Researcher: The target is a phage gp6-like head-tail connector protein from Eubacteriales: MNLVQTVPPAVEPLSLQEVKDYLRVDDDTDTSEDQYLGALITAAREYCESFQNRAYITQTWQMSFDYWPSYAINIPRGNLQRITSVSYKNSSGVVTTLTETLQYVVSTRGVLGRISPPYAQPWPPFIPFPLDAVVIEFVCGYGDTEESVPEKVKQAMKLLVNHWYENRTPLTELKQAPAEIAFTVSALLWQDRIVVA

The starting design is an 88-residue minibinder: MSLKEMKKIFKEAYKVVKKNKDDPSMNKNLLVGLKNDVMDFAGDKSEKEKQKELKKLEKKIKKMNNKELLKELKKIEKEFEKILKKKQ

Modelled complex:
Amino acid sequence: MNLVQTVPPAVEPLSLQEVKDYLRVDDDTDTSEDQYLGALITAAREYCESFQNRAYITQTWQMSFDYWPSYAINIPRGNLQRITSVSYKNSSGVVTTLTETLQYVVSTRGVLGRISPPYAQPWPPFIPFPLDAVVIEFVCGYGDTEESVPEKVKQAMKLLVNHWYENRTPLTELKQAPAEIAFTVSALLWQDRIVVA
Amino acid sequence: MSLKEMKKIFKEAYKVVKKNKDDPSMNKNLLVGLKNDVMDFAGDKSEKEKQKELKKLEKKIKKMNNKELLKELKKIEKEFEKILKKKQ
């Protein structure tokens, strides 16, 4: 399975000004660190999203398989908002797009979203294109604005940004965190973590 | 996890609680989360038992000022230290 973000979130859960206020950067006209701080905010969001297996602000992903992986297919990011397409590409390169309700149904009742064929139908059989023949595009997130993001997430992001800022962490190292900050962040995030099997 | 790593974790936690004296929601959430992490490390409680202990802590700290929260954090650190020494 391959998983790729196709539309990033339109905004971050924390604004640049909120972060400057938290860090006690008091000169609103000083923009010399804006790019660095923006990168810290993005890295903090991605770290927390990866930890929880959640999208915070509405974003679009594609998942792909070489063939139909199972009858019920789990969507690996919560919260699923909708499926935008389910398609397959045959050996001749022809793409067929399925119709929701007629050829697949969507469930958002569980911790993860799921899709399957309707009652008594299989996924359509076909002779597959060699790689990534089945593509599912989906939209996930808590909502479109920062107000939809839980406070514990924003708190965890502030701790990450502050730690990296105080230690002047290079942008190349932001995908890893020392145990002391990772443990502290997990203390805020654990309750809403999705376990993806 | 070594005692040295545990002490680094709590050094950071103290720093966070001190920095955020004016944001008691963050500090209380951190204490509850750290208590849960200590119970998970100990591995001697069911999920139901852990939830009861967390609710008890939430009630206990609800009206605490930041000085009192720092004292509670110290108790959590000592609990973790005791568990680490027992597992050595």

How does it sit?

Modeller: Every structure and change in binding here is computed, not measured. The binder's Met1, Ile9, Leu34, Asp37 and Phe80 gather around target Phe183, while its Asn36 and Leu54 meet target Trp190. Binder Met26 lies against target Gln155 and Leu159. From the first helix, Lys15 forms a salt bridge with target Glu166, and Lys19 and Asn20 hydrogen-bond to target Tyr22.

Researcher: With that as the baseline, what do the binder swaps Lys15Gln + Leu54Phe do?

Modeller: They are expected to hurt badly. Gln15 lacks the charge for the bridge to target Glu166, and Phe54, in the third helix, adds bulk where leucine meets target Trp190. Either could matter, but the variant cannot be placed reliably.

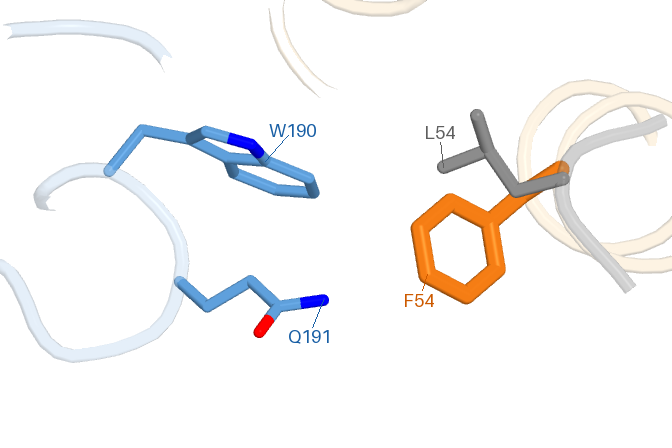
Leu54Phe near target Trp190 and Gln191, with the old side chain gray, the new one orange and target residues blue. Here and below, any dashes link polar atoms that lie close in one sampled model; the text counts only contacts that most of the models share.

Researcher: And Glu12Asp + Met26His + Gln51Asn?

Modeller: That step is expected to hurt. It shortens the side chains that touch target Glu180 and graze target Trp190, and puts a polar ring where Met26 meets target Gln155 and Leu159. With the new pose uncertain, no single swap takes the blame.

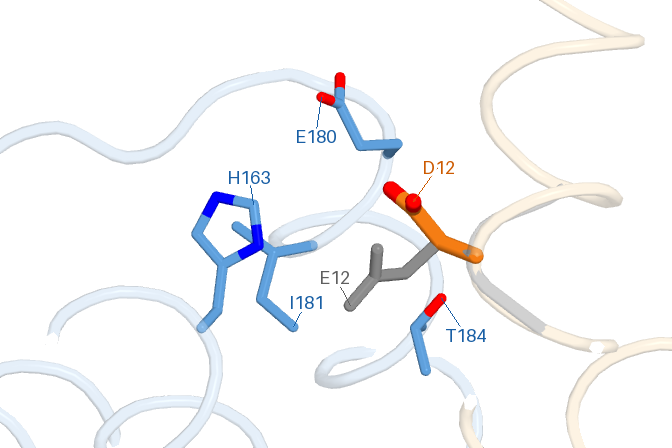
Glu12Asp with target His163, Glu180, Ile181 and Thr184, the variant laid onto the earlier design's pose.

Researcher: What about Lys15Trp alone?

Modeller: It is expected to hurt a great deal, and no dependable pose emerges. A bulky, neutral ring cannot form a salt bridge with target Glu166. As glutamine also removes the charge, the starting pose may rely on that bridge.

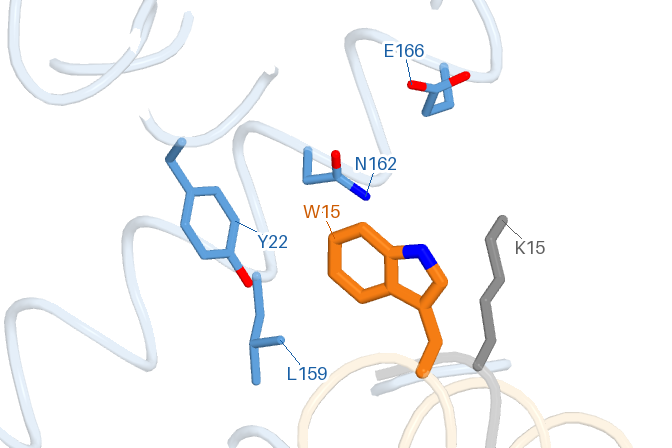
Lys15Trp among target Tyr22, Leu159, Asn162 and Glu166.

Researcher: How does Glu5Gln + Asp37Asn fare?

Modeller: The pair is expected to help greatly and becomes the baseline. In the second helix, Asn37 still rests on target Phe183 and adds hydrogen bonds to its backbone and to target Ser186, plausibly because an amide can donate where aspartate cannot. Gln5 just brushes target Glu180, and losing its charge may ease repulsion. This step doesn't separate the swaps. Elsewhere, binder Val16 and Asn20 gain target Gln155, while the Lys15 bridge disappears, so this arrangement seems not to need it.

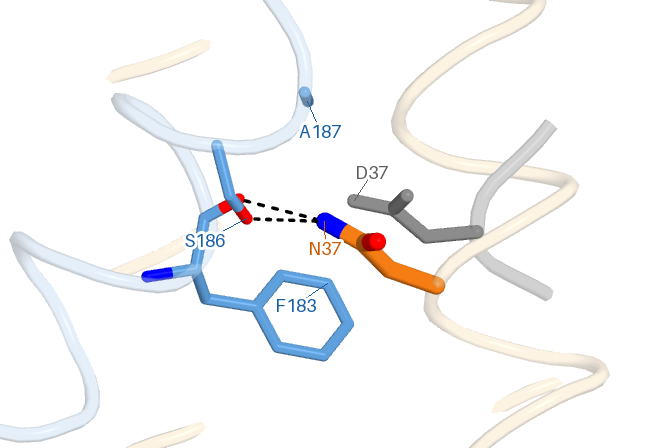
Asp37Asn beside target Phe183, Ser186 and Ala187.

Researcher: What does Met26Leu do, early in the second helix?

Modeller: It is expected to help, and is carried forward. Methionine touches target Lys152 and Gln155, whereas leucine sits against target Glu151, Lys152 and Leu188. Its branched shape probably fits better between that leucine and the carbon stems of the charged residues.

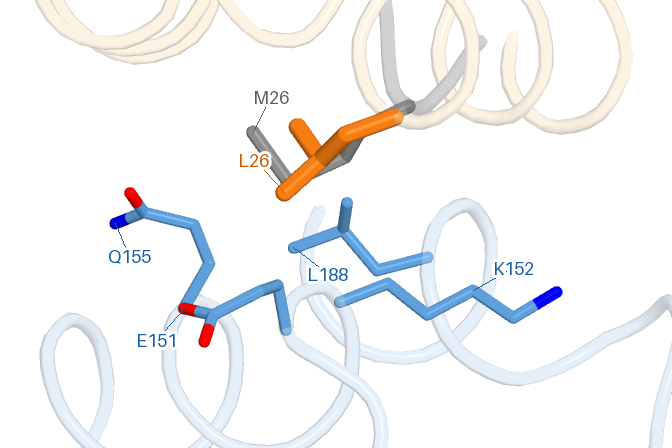
Met26Leu with target Glu151, Lys152, Gln155 and Leu188.

Researcher: And Lys8Glu + Glu12Asp + Leu26Met?

Modeller: Together they are expected to hurt. Met26 trades target Leu188 for Gln155, Glu8 loses lysine's faint contact with target Glu180, and Asp12 only grazes target Ile181. Undoing the previous swap may be explanation enough, though an added acid near target Glu180 could contribute.

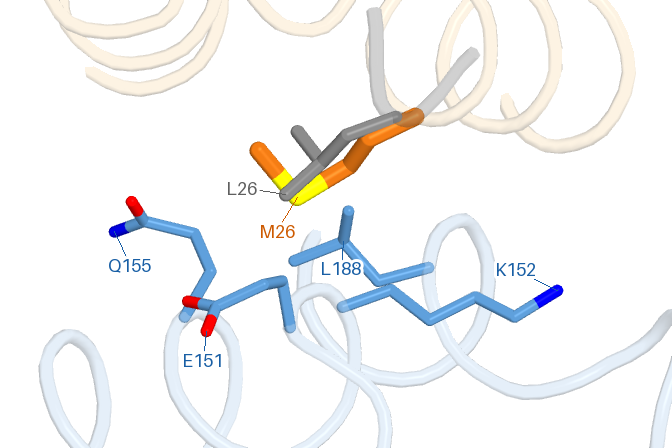
Leu26Met with target Glu151, Lys152, Gln155 and Leu188.

Researcher: What happens with Leu26Asn?

Modeller: This swap is expected to hurt severely. Asparagine keeps target Lys152 but loses Glu151 and Leu188. It is close to leucine in size, which suggests the site favors a hydrophobic side chain.

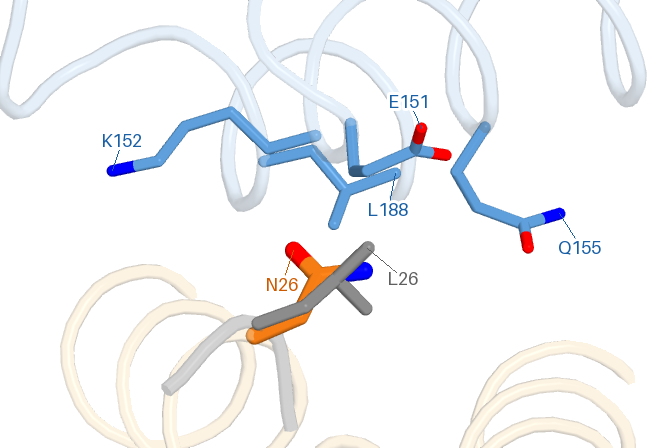
Leu26Asn with target Glu151, Lys152, Gln155 and Leu188.

Researcher: And Asp23Asn, in the binder's loop?

Modeller: It is expected to make little difference, so the baseline stays. Either residue only skims target Glu151, perhaps too lightly for the charge to count.

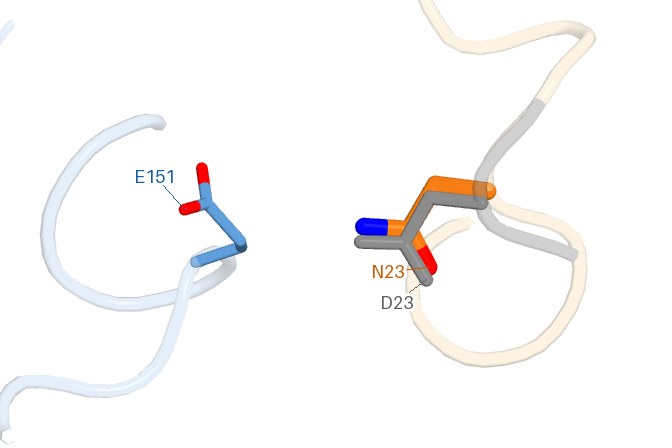
Asp23Asn near target Glu151.

Researcher: What about Asn37Ser?

Modeller: Serine is expected to hurt. It still touches target Phe183, but the hydrogen bonds to that backbone and to target Ser186 go, probably for lack of reach. The pose shifts, restoring the binder's Lys15 bridge while Val16 and Asn20 lose target Gln155. This isolates a contribution from Asn37.

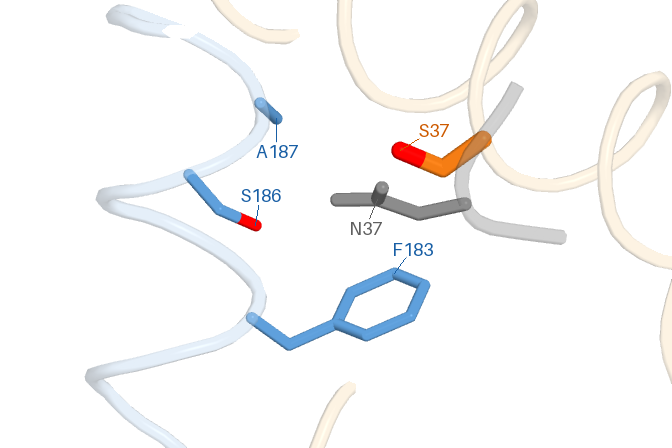
Asn37Ser beside target Phe183, Ser186 and Ala187.

Researcher: How about Gln5Leu + Lys19Arg + Asn36Asp?

Modeller: The combination is expected to hurt considerably. In the baseline, Gln5 and Lys19 lightly touch target Glu180 and Tyr22, and Asn36 rests on target Trp190. A charge against that ring might be costly, but without a trustworthy pose the cause stays open.

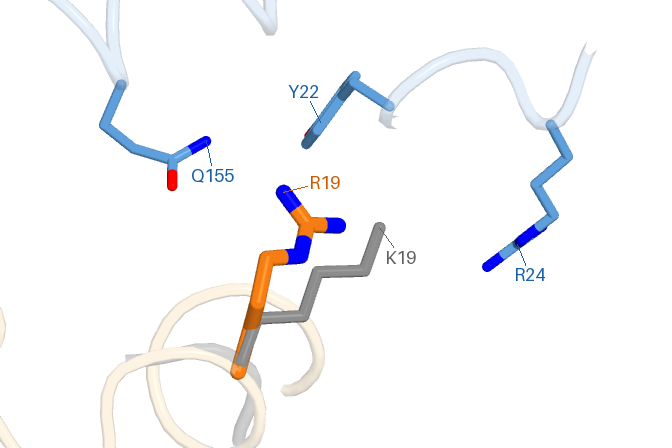
Lys19Arg with target Tyr22, Arg24 and Gln155, the variant laid onto the earlier design's pose.

Researcher: And Leu30Val + Leu54Gln?

Modeller: They are expected to hurt. The leucines lie against target Leu188 and Trp190, but the variant sits differently, with Val30 grazing target Ile127 and Pro128, and Gln54 hydrogen-bonding to target Tyr67. Less hydrophobic surface may leave too little to hold the earlier pose.

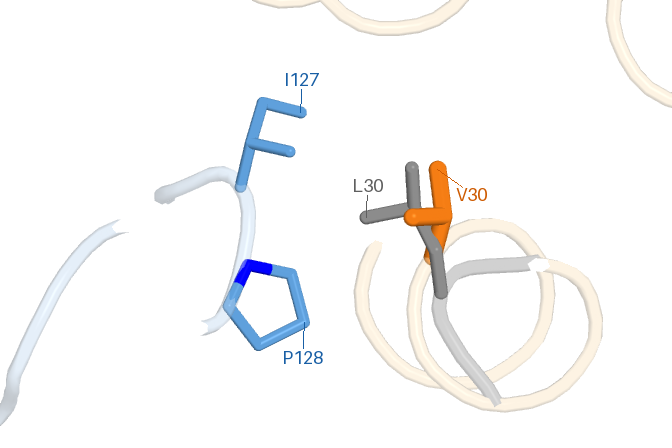
Leu30Val near target Ile127 and Pro128, the old binder laid onto the new pose.

Researcher: What comes of Gln5Ile + Leu26Ala + Asn37Ser?

Modeller: That step is expected to hurt heavily, and its pose is unresolved. Ser37 is already unfavorable alone, and Ala26 lacks most of the side chain that meets target Glu151, Lys152 and Leu188, so the losses may add up. The part played by Ile5 is unclear.

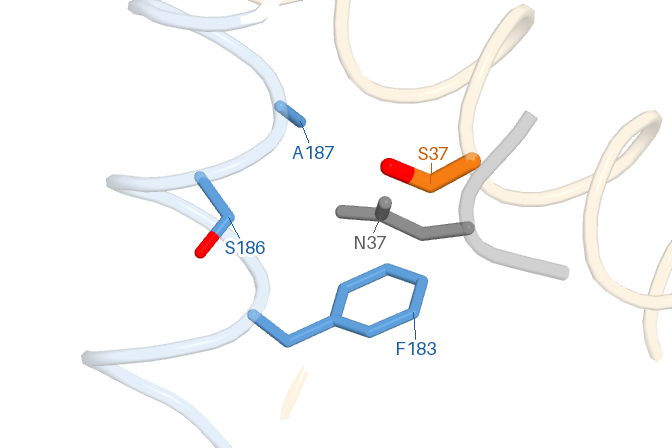
Asn37Ser with target Phe183, Ser186 and Ala187.

Researcher: And Leu26Met + Asn37Tyr?

Modeller: These are expected to hurt a lot. Tyr37 touches target Phe183 without asparagine's hydrogen bonds, and Met26 moves to target Gln155, Lys158 and Leu159. As the pose shifts, binder Ile9 loses target Glu180. Tyrosine may be too large, though methionine carries its own cost.

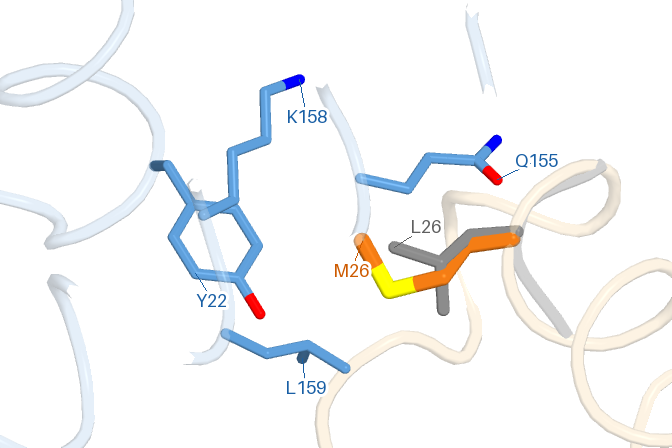
Leu26Met with target Tyr22, Gln155, Lys158 and Leu159, the old binder laid onto the new pose.

Researcher: What about Leu26Met + Phe80Lys?

Modeller: The pair is expected to hurt. Phe80, in the fourth helix, lies against target Phe183, which lysine scarcely reaches. The binder shifts, Met26 meets target Gln155 and Leu159, and Leu30 loses target Leu188. The aromatic contact probably has value, but this step doesn't isolate it.

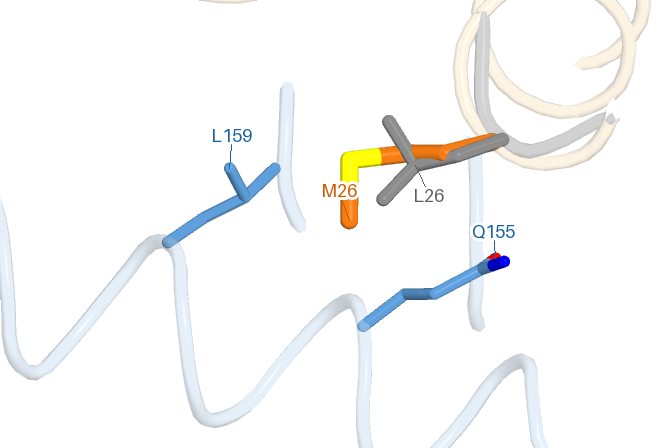
Leu26Met with target Gln155 and Leu159, the old binder laid onto the new pose.

Researcher: And Lys19Val, in the first helix?

Modeller: No real change is expected, and the baseline stands. Lysine only brushes target Tyr22 and valine makes no lasting contact, so there seems little to lose.

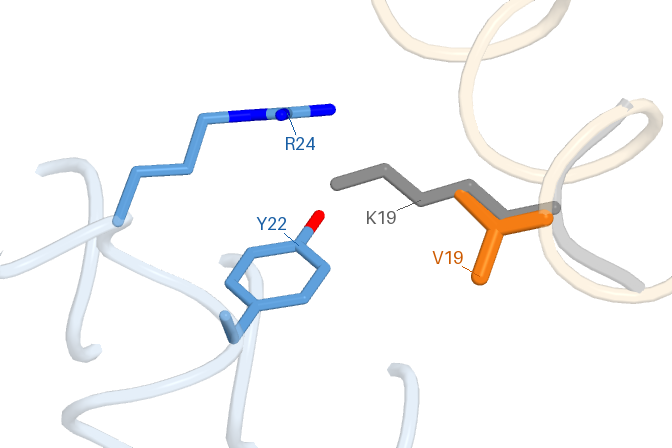
Lys19Val near target Tyr22 and Arg24.

Researcher: How does Glu12Met + Lys19Glu + Leu30Phe fare?

Modeller: It is expected to help and becomes the baseline. Where Glu12 has no stable contact, Met12 lies across target Glu180, Ile181 and Thr184. Phe30 keeps target Leu188 and adds Thr184 and Ala187, while Glu19 only grazes target Tyr22 and Gln155. Binder Gln5 and Lys8 close in on target Glu180, although Leu26 loses target Leu188 and Asn36 loses target Trp190. Broader hydrophobic contact is the likely reason, but no swap can be credited alone.

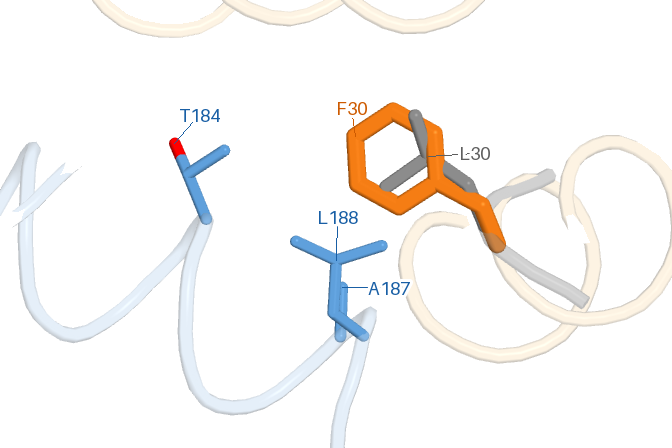
Leu30Phe with target Thr184, Ala187 and Leu188.

Researcher: And Val32Ile, in the second helix?

Modeller: Binding is expected to stay about the same, so valine remains. Both residues rest against target Trp190, and the extra carbon finds no new partner.

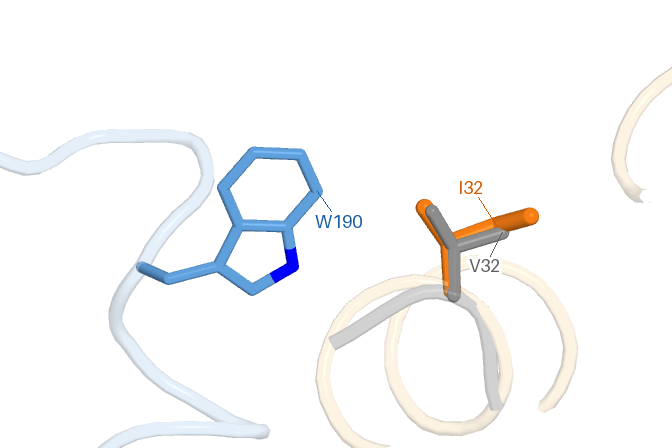
Val32Ile beside target Trp190.

Researcher: Which design comes out best overall?

Modeller: The one carrying Glu5Gln + Glu12Met + Lys19Glu + Met26Leu + Leu30Phe + Asp37Asn: MSLKQMKKIFKMAYKVVKENKDDPSLNKNFLVGLKNNVMDFAGDKSEKEKQKELKKLEKKIKKMNNKELLKELKKIEKEFEKILKKKQ

It is predicted to bind far better than the start, and its interface is modelled with confidence.

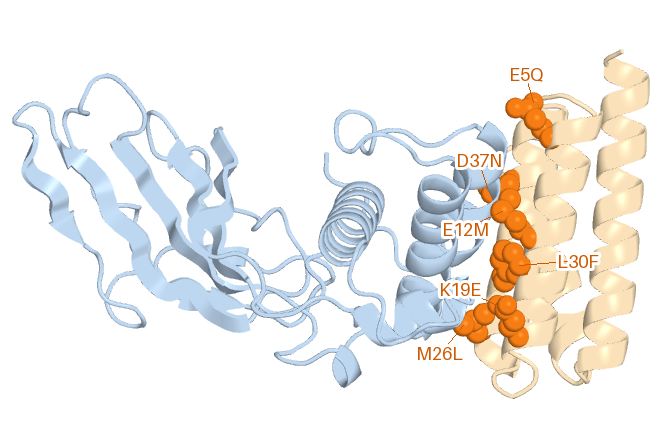
The whole final complex, with the target pale blue, the binder pale orange and side chains that differ from the start as orange spheres.

Researcher: So what does this target want from a binder?

Modeller: The predictions favor hydrophobic cover along the target helix from Glu180 to Trp190. Binder Ile9, Leu34 and Phe80 surround target Phe183, Met12 and Phe30 meet around target Thr184, and valine or isoleucine at 32 suits target Trp190. Polar contacts border this surface: binder Gln5 and Lys8 with target Glu180, Asn20 with target Gln155, and Asn29 with target Gln191.

The clearest preferences, backed by single swaps, are asparagine at binder position 37, bonding to target Ser186 and the Phe183 backbone, and leucine at 26, against target Glu151 and Lys152. Met12 and Phe30 are supported only as part of a group. Binder positions 19 and 23 look more tolerant.

The predictions disfavor methionine or asparagine at 26, serine at 37 and, in the starting pose, tryptophan in place of Lys15. Less certainly, since those swaps come in combinations, they argue against tyrosine at 37 and against reducing the hydrophobic surface at binder positions 30, 54 and 80.